# Changing a minibinder against a DUF2141 domain-containing protein

The binder covered a patch of loops on a DUF2141 domain-containing protein, where hydrophobic side chains lay among prolines, glycines and a few charged residues. All structures and binding effects described here came from computation rather than measurement, and may be mistaken.

Target sequence: MKKSILSILLLGVSYFTNAQQVKTNVDVYNVQKGKGTVVLNVYDKKENFLKRACFTKVQKVNQETMKFQIDLPRGTYAITVFQDLDTNGKLNSNWLGMPKEPVGNSTNFLPDGGAPTFRDCAVYILNNDATIKINLY

Starting binder, 65 residues: DREIQRIFFEAFKEFQRQPFTPKTLKRLFEKYAKKKGLDPKDYNFSDEQLKEVIAFFKRYWKVLQ

The two are predicted to dock like this:
């Protein structure tokens, strides 16, 4: 009898974690051709923003517009992108903390002092095959 | 550093119609620092530091166009 209760609980958890995934296209513009990689980070929680992505995708630069396709459950996300010019895996910053490499985010929010917040970048992923356009600067 | 970044952003908004030089950026930083009650003498930025800030704004400017 105890084994049956555990089996039911395990099945319930799997059902919730496999809820509908949505295909989202992310088109990244103003990439410096011929240099490094483009790193796309997805954040699903405010407390993890710019600290721990729930999903990361990296593509070697081959053109000035880079296309990503990602699959995520429906929900609210912040997406950040940077071009890693020296392929060290990190966004390089100057002495004042300003990015030294091209950056962008899912809302194209242009901060005017400090990094954007999760709320500044938040988008809803709802409909299959939607496209998010990100302009690097 | 958010307050200092905002002062540079105010200077950039005025600066974008002139050549991007460390001398001009320094002058405009001092103008807007004074407006916020800061003493410009506390901030002695090198030309190299100012050039790095200029490099950021050159990229930022391209997106605004």
């Amino acid at each position: 009898m105890k084994k049956s209760i555990l089996s039911i609980l395990l099945l319930g958890v799997s059902y919730f974690t496999n809820a509908q995934q949505v295909k989202t296209n992310v088109d990244v513009y103003n990439v410096q051709k011929g240099k490094g990689t483009v790193v796309l980070n997805v954040y699903d929680k405010k407390e993890n923003f710019l600290k721990r992505a729930c999903f990361t995708k990296v593509q070697k630069v081959n053109q000035e517009t880079m296309k990503f396709q990602i699959d995520l459950p429906r929900g609210t996300y912040a997406i950040t992108v940077f071009q890693d010019l020296d392929t060290n895996g990190k966004l390089n910053s100057n002495w004042l903390g300003m990015p030294k490499e091209p950056v962008g985010n899912s809302t194209n929010f242009l901060p005017d002092g400090g990094a954007p917040t999760f709320r500044d970048c938040a988008v809803y992923i709802l409909n299959n095959d939607a496209t998010i356009k990100i302009n690097l600067y | 550093d958010r307050e200092i970044q905002r002062i540079f952003f105010e200077a950039f908004k005025e600066f974008q119609r002139q050549p991007f030089t460390p001398k001009t950026l320094k002058r405009l930083f001092e103008k807007y620092a004074k407006k916020k009650g800061l003493d410009p003498k506390d901030y002695n930025f090198s030309d190299e530091q100012l050039k790095e800030v200029i490099a950021f704004f050159k990229r930022y400017w391209k997106v605004l166009q």

The binder's first helix lay along target Leu96, Met98 and the stretch from Pro111 to Gly114. Its third helix ran from Trp95 past Pro99 to Leu110 and Tyr137. Below, residues numbered up to 65 belong to the binder, and higher numbers to the target. Each design was built on the best design so far and compared with it.

## Phe8Ser

This design was predicted to bind much more weakly. In the first helix, Phe8 had rested against target Leu96, whereas serine only grazed Leu96 and Met98. A small polar group was probably poor cover for this hydrophobic surface.

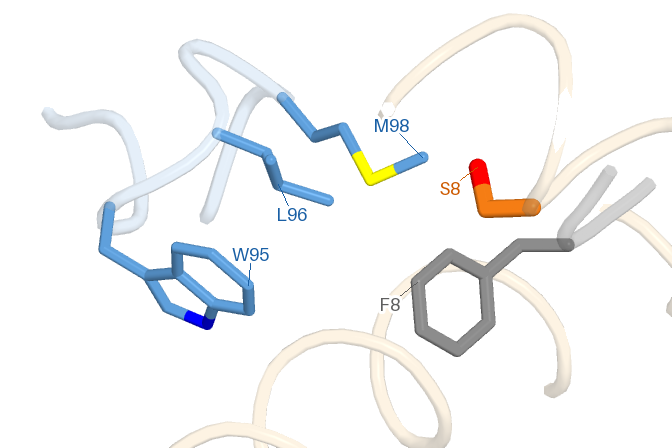
Phe8Ser near target Trp95, Leu96 and Met98, with the old side chain gray, the new one orange and target residues blue. The close-ups each come from a single predicted structure, whose polar contacts are dashed; the text goes by what most predictions agree on, which may be fewer bonds.

## Arg59Met + Val63Leu

Much weaker binding was predicted for this third-helix pair. Arg59 had hydrogen-bonded to the Pro99 backbone and lain against Lys100 and Tyr137; methionine, which cannot donate that bond from its side chain, merely brushed Pro99. Leu63 kept valine's contact with Tyr137 but exchanged Leu110 for Leu136. Either change could have been responsible.

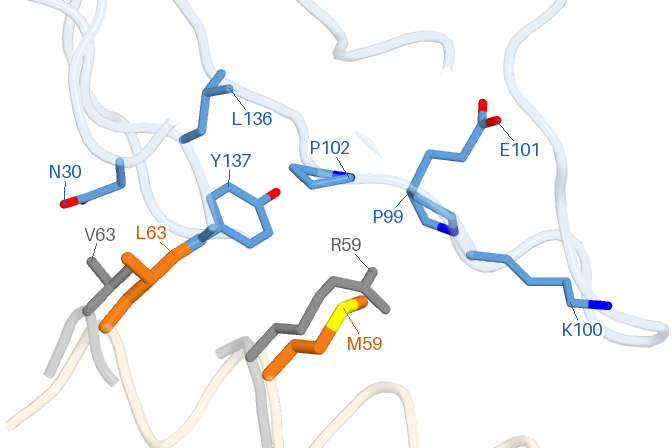
Arg59Met + Val63Leu near target Pro99, Lys100, Leu136 and Tyr137.

## Gln5Met + Phe9Leu

These first-helix changes were predicted to weaken binding greatly. Met5 touched Met98 and Gly113 but lacked glutamine's hydrogen bonds to the Leu96 and Gly114 backbones. Phe9 had spanned Met98, Pro111, Asp112 and Gly113, while leucine reached only Asp112.

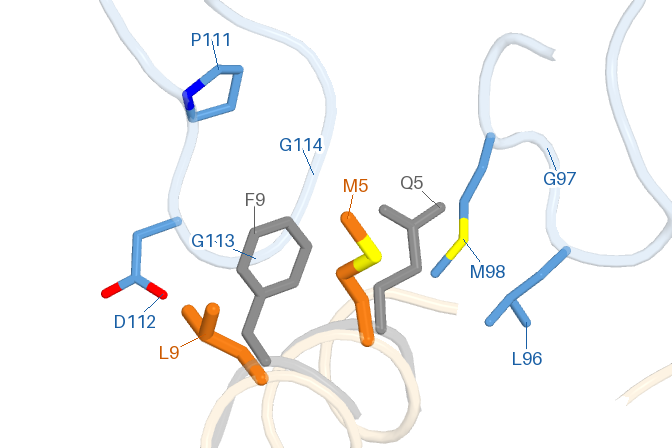
Gln5Met + Phe9Leu near target Leu96, Met98 and Pro111 to Gly114.

## Glu52Ala + Phe57Val

The design was predicted to bind far more weakly. Both third-helix side chains shrank: Ala52 hardly reached glutamate's partners, Asn94 and Trp95, and Val57 lost phenylalanine's contact with Met98. Phe9 also left Pro111. Together, the changes probably left too much surface uncovered.

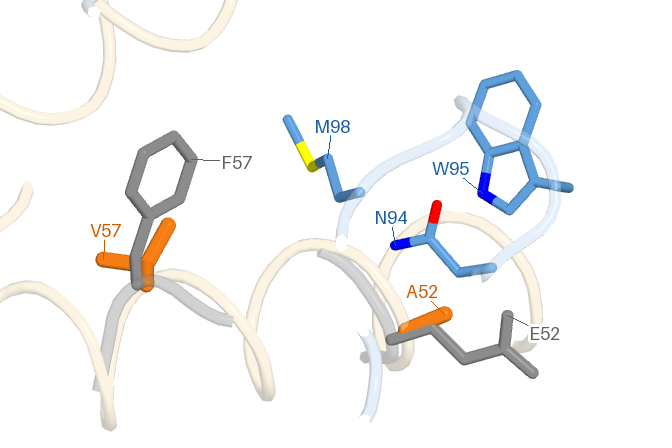
Glu52Ala + Phe57Val near target Asn94, Trp95 and Met98.

## Val53Thr

Predicted binding was weaker. Val53, in the third helix, had nestled against Trp95 and Met98; threonine instead hydrogen-bonded to Trp95. Since the two side chains are similar in size, the result suggested that nonpolar contact was worth more here than the new bond.

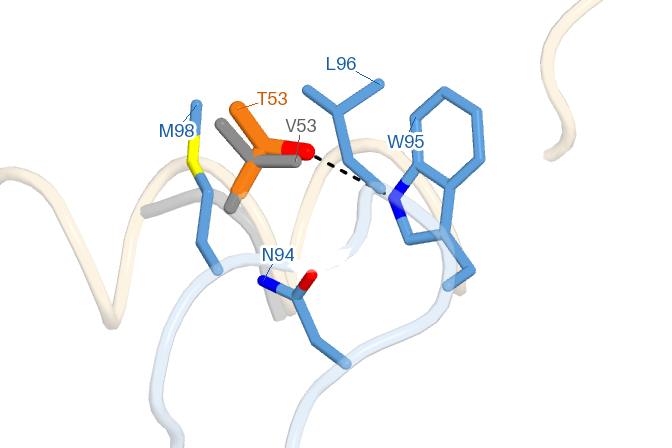
Val53Thr near target Trp95 and Met98.

## Arg59Val

This design, too, was predicted to bind more weakly. Valine still touched Tyr137 but lost Lys100 and the hydrogen bond to Pro99. Elsewhere, Gln5 left Met98 and Phe56 left Tyr137. Arginine's length and polar tip both seemed useful.

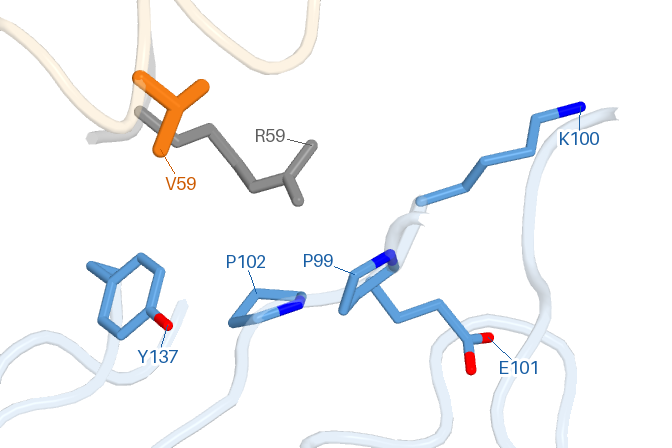
Arg59Val near target Pro99, Lys100 and Tyr137.

## Gln49Leu

The prediction was for much weaker binding. Gln49, in the third helix, had lain against Trp95 and made a backbone hydrogen bond with it. Leucine touched Asn94, Trp95 and Leu96, but that bond disappeared, and both Glu52 and Val53 came away from Trp95. A new salt bridge between Glu52 and Lys100 apparently could not compensate.

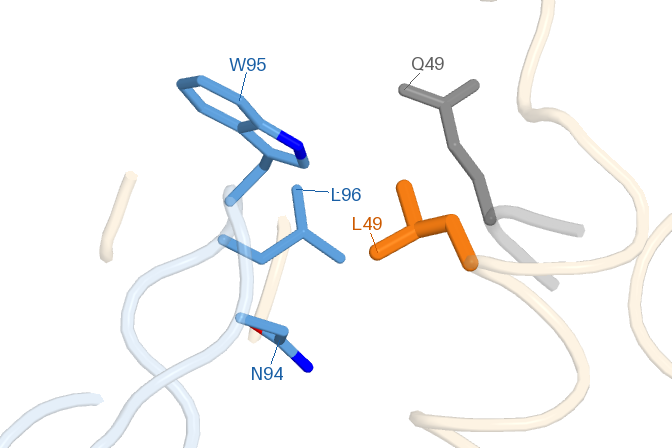
Gln49Leu near target Asn94, Trp95 and Leu96.

## Phe45Val + Arg59Lys

This pair was predicted to bind much more weakly. In the loop before the third helix, Val45 still met Trp95, as phenylalanine had. Lys59 hydrogen-bonded to the backbone of Lys100 instead of Pro99 and lost Tyr137. Keeping the positive charge did not suffice, although the smaller residue at 45 may have shared the blame.

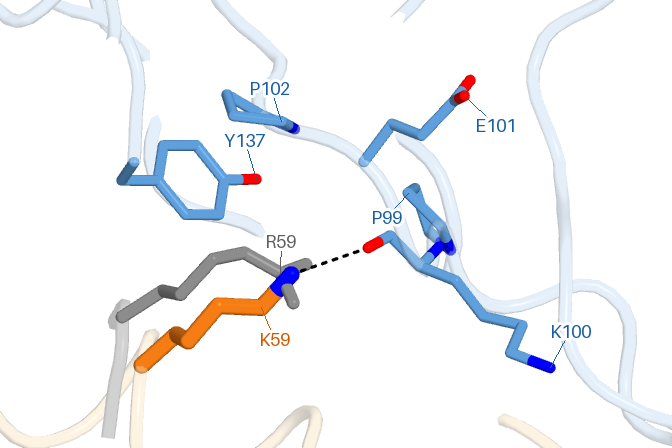
Arg59Lys near target Pro99, Lys100 and Tyr137.

## Phe45Val + Gln49Trp

Far weaker binding was predicted. Both original residues had bordered Trp95, but the new complex could not be modelled reliably, so no contacts could explain the result.

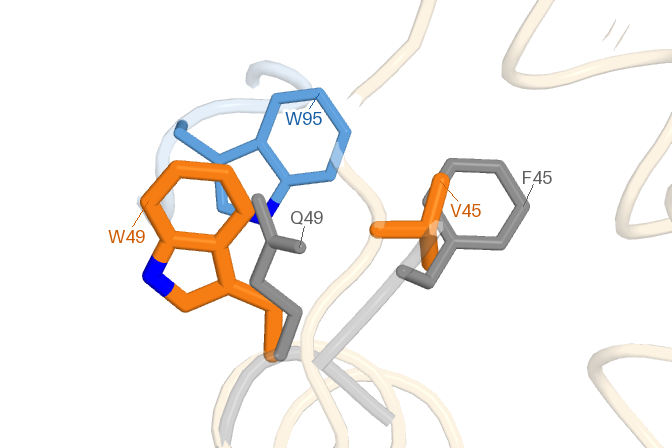
Phe45Val + Gln49Trp with target Trp95.

## Val63Ala

This design was predicted to bind more tightly and became the best design so far. Near the end of the third helix, alanine touched Leu110 and Tyr137 just as valine had, so the contacts did not explain the gain. Alanine favors helices more than valine does, and its small size may have let the helix settle more comfortably.

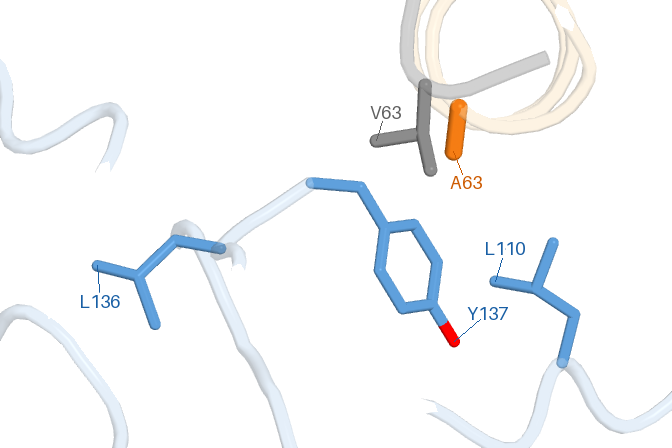
Val63Ala near target Leu110, Leu136 and Tyr137.

## Gln5Ile + Leu50Tyr

Tighter binding was predicted, and both changes were carried forward alongside Ala63. Ile5 gave up glutamine's hydrogen bonds and Met98 contact but lay against Leu96, a suitable nonpolar partner. Position 50, in the third helix, had no lasting target contact before or after. Arg6 gained Gly113, while Tyr60 lost Tyr137 and a hydrogen bond to the Leu110 backbone. Neither change could be credited separately.

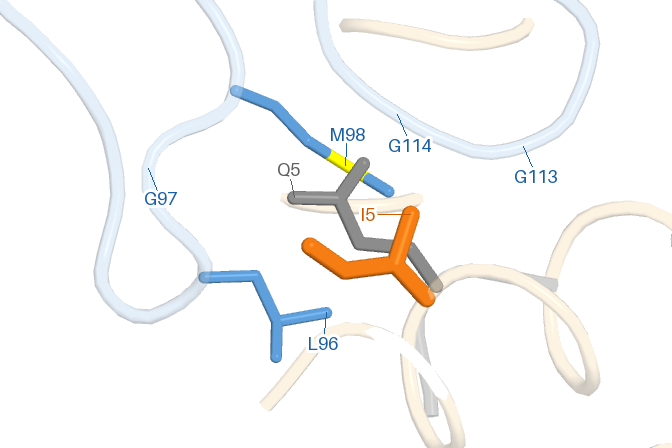
Gln5Ile near target Leu96, Met98 and Gly114.

## Lys26Arg + Phe45Tyr

Predicted binding was essentially unchanged, and the pair was not kept. Position 26, in the second helix, stayed clear of the target. Tyr45 preserved the aromatic ring and its contact with Trp95, so the added hydroxyl seemed to be tolerated.

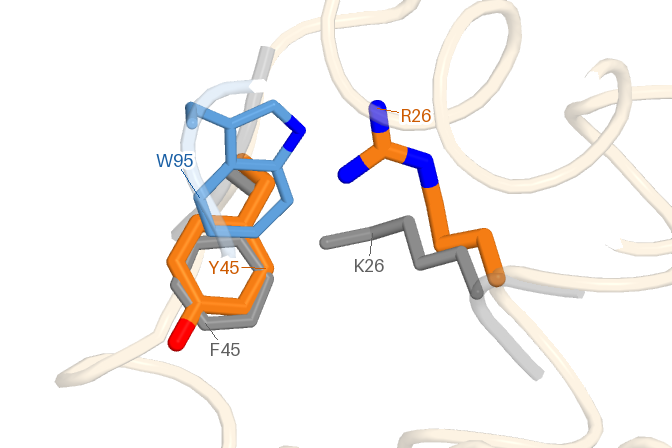
Lys26Arg + Phe45Tyr with target Trp95.

## Phe8Leu

This change was predicted to weaken binding. Phe8 by now touched both Trp95 and Leu96, but leucine only skimmed Leu96. Ile5 shifted from Leu96 to Met98, Phe9 left Pro111, and Arg2 replaced Arg6 at Gly113. Taken with the serine result, this suggested that position 8 needed the ring's bulk as well as nonpolar character.

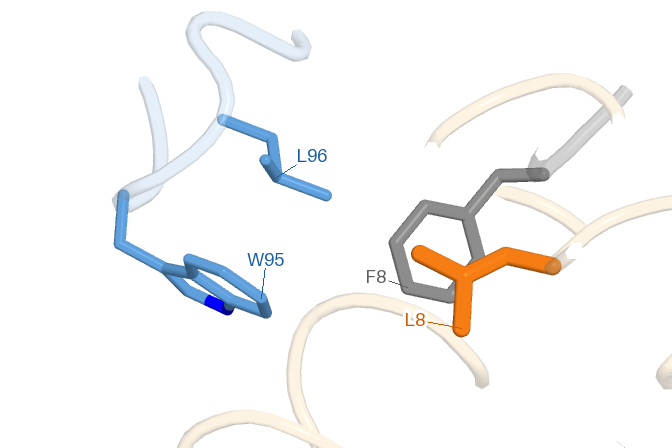
Phe8Leu near target Trp95 and Leu96.

## Phe9Lys

The design was predicted to bind much more weakly. Lysine formed a salt bridge with Asp112 but abandoned Pro111 and Gly113, while Val53 left Met98 and Tyr60 left Pro111. A flat ring probably suited this proline and glycine surface better than a flexible charged chain.

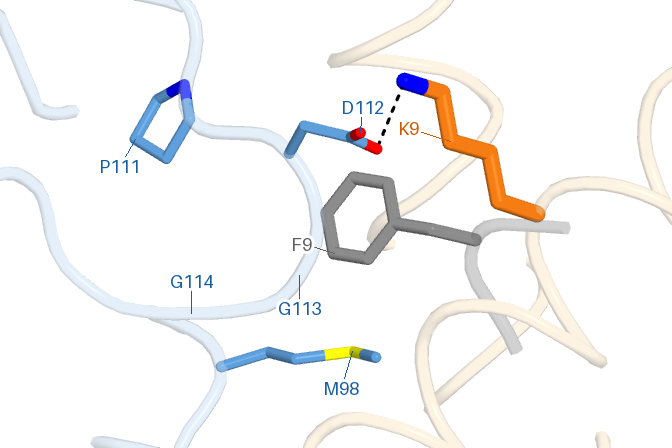
Phe9Lys near target Pro111, Asp112 and Gly113.

## Phe9Ser + Tyr60Phe

Binding was predicted to be far weaker. Ser9 traded the ring's broad contact for a hydrogen bond to the Asp112 backbone. In the third helix, Phe60 kept Leu110 and Pro111 and reached Asp112, but lacked tyrosine's hydrogen bond to the Pro111 backbone. Both losses may have mattered.

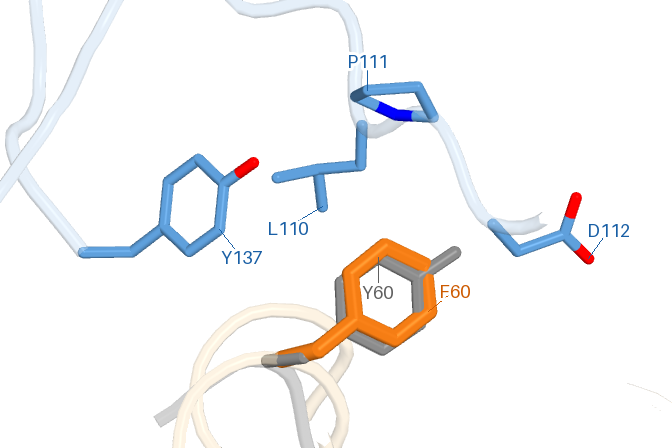
Tyr60Phe near target Leu110, Pro111 and Asp112.

## Arg59Trp + Tyr60Leu

A large loss of binding strength was predicted. Trp59 lay against Lys100 and Glu101 instead of Pro99 and Tyr137, while Leu60 still touched Leu110 and Pro111. The hydrogen bonds to both proline backbones were gone, and nonpolar contact apparently could not replace them.

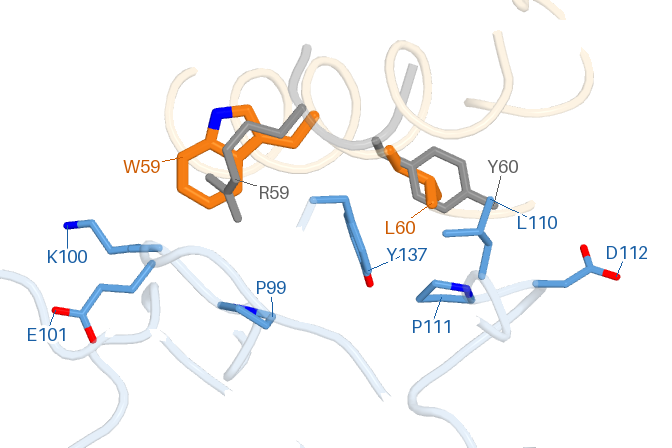
Arg59Trp + Tyr60Leu near target Pro99 to Glu101, Leu110 and Pro111.

## Ile5Pro + Phe9Gln

This design was predicted to bind much more weakly. Pro5 left Leu96 and scarcely reached Met98; proline may also have distorted the first helix. Gln9 touched Asp112 and hydrogen-bonded to the Gly113 backbone but, like the other replacements for Phe9, missed Pro111.

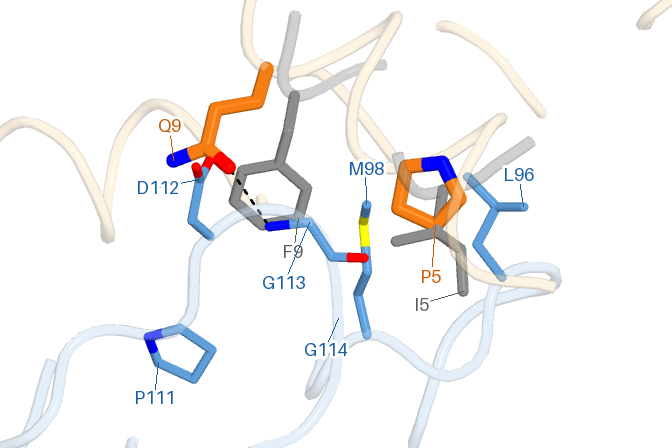
Ile5Pro + Phe9Gln near target Leu96, Met98 and Pro111 to Gly113.

## Gln49Pro + Arg59Met

Here the prediction was far weaker binding. The changes replaced residues that had hydrogen-bonded with Trp95 and Pro99, but the modelled complex was too uncertain to show what happened to the contacts.

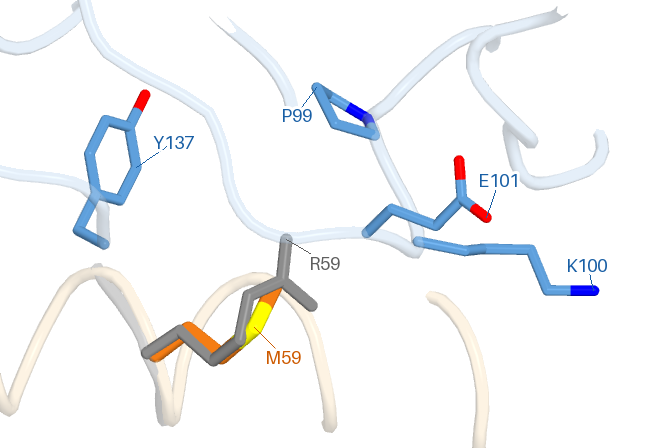
Arg59Met near target Pro99, Lys100 and Tyr137.

## Arg2Glu

This charge reversal was predicted to leave binding about the same and was not kept. Arg2, early in the first helix, had only brushed Gly113 and Ala115, and glutamate made no lasting contact. There was probably little to lose.

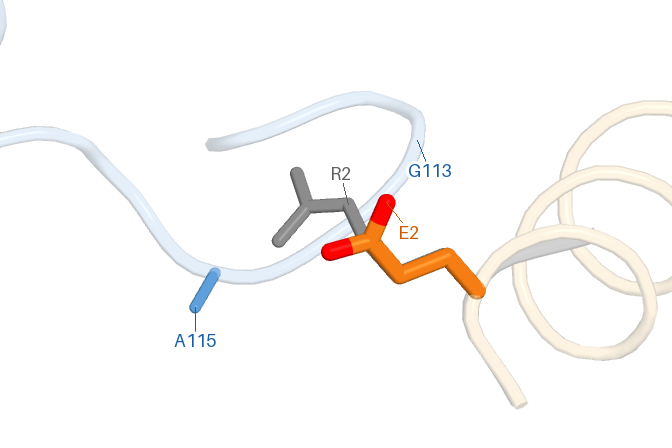
Arg2Glu near target Gly113 and Ala115.

## The final design

The best design overall carried Gln5Ile + Leu50Tyr + Val63Ala. It was predicted to bind much more tightly than the starting binder, with a confidently modelled interface.

Final sequence: DREIIRIFFEAFKEFQRQPFTPKTLKRLFEKYAKKKGLDPKDYNFSDEQYKEVIAFFKRYWKALQ

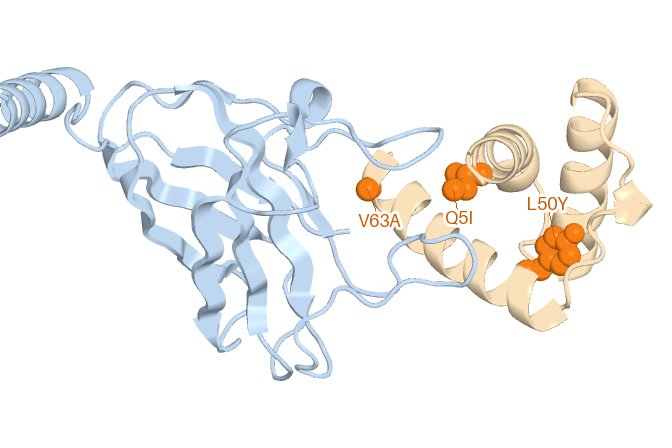
The final complex, with the target pale blue, the binder pale orange and the side chains that differ from the start as orange spheres.

## What the target wanted from a binder

The predictions favored nonpolar cover over target Trp95, Leu96 and Met98, with a large ring at binder position 8 and valine rather than threonine at 53. Phenylalanine or tyrosine served at 45, and isoleucine at 5 was favored together with tyrosine at 50. Phe9 suited the stretch from Pro111 to Gly113, and small Ala63 suited the edge formed by Leu110 and Tyr137.

The favored polar residues were Gln49 at Trp95, Arg59 at the Pro99 backbone and Tyr60 at the Pro111 backbone, although Tyr60 was never changed alone. Glu52 and Phe57 were better kept, judged only as a pair, while Phe56 and Leu64 made contacts that went untested.

The predictions argued against shrinking the rings at 8 and 9, replacing Gln49 or Arg59, and giving up close nonpolar contact to gain a hydrogen bond or salt bridge.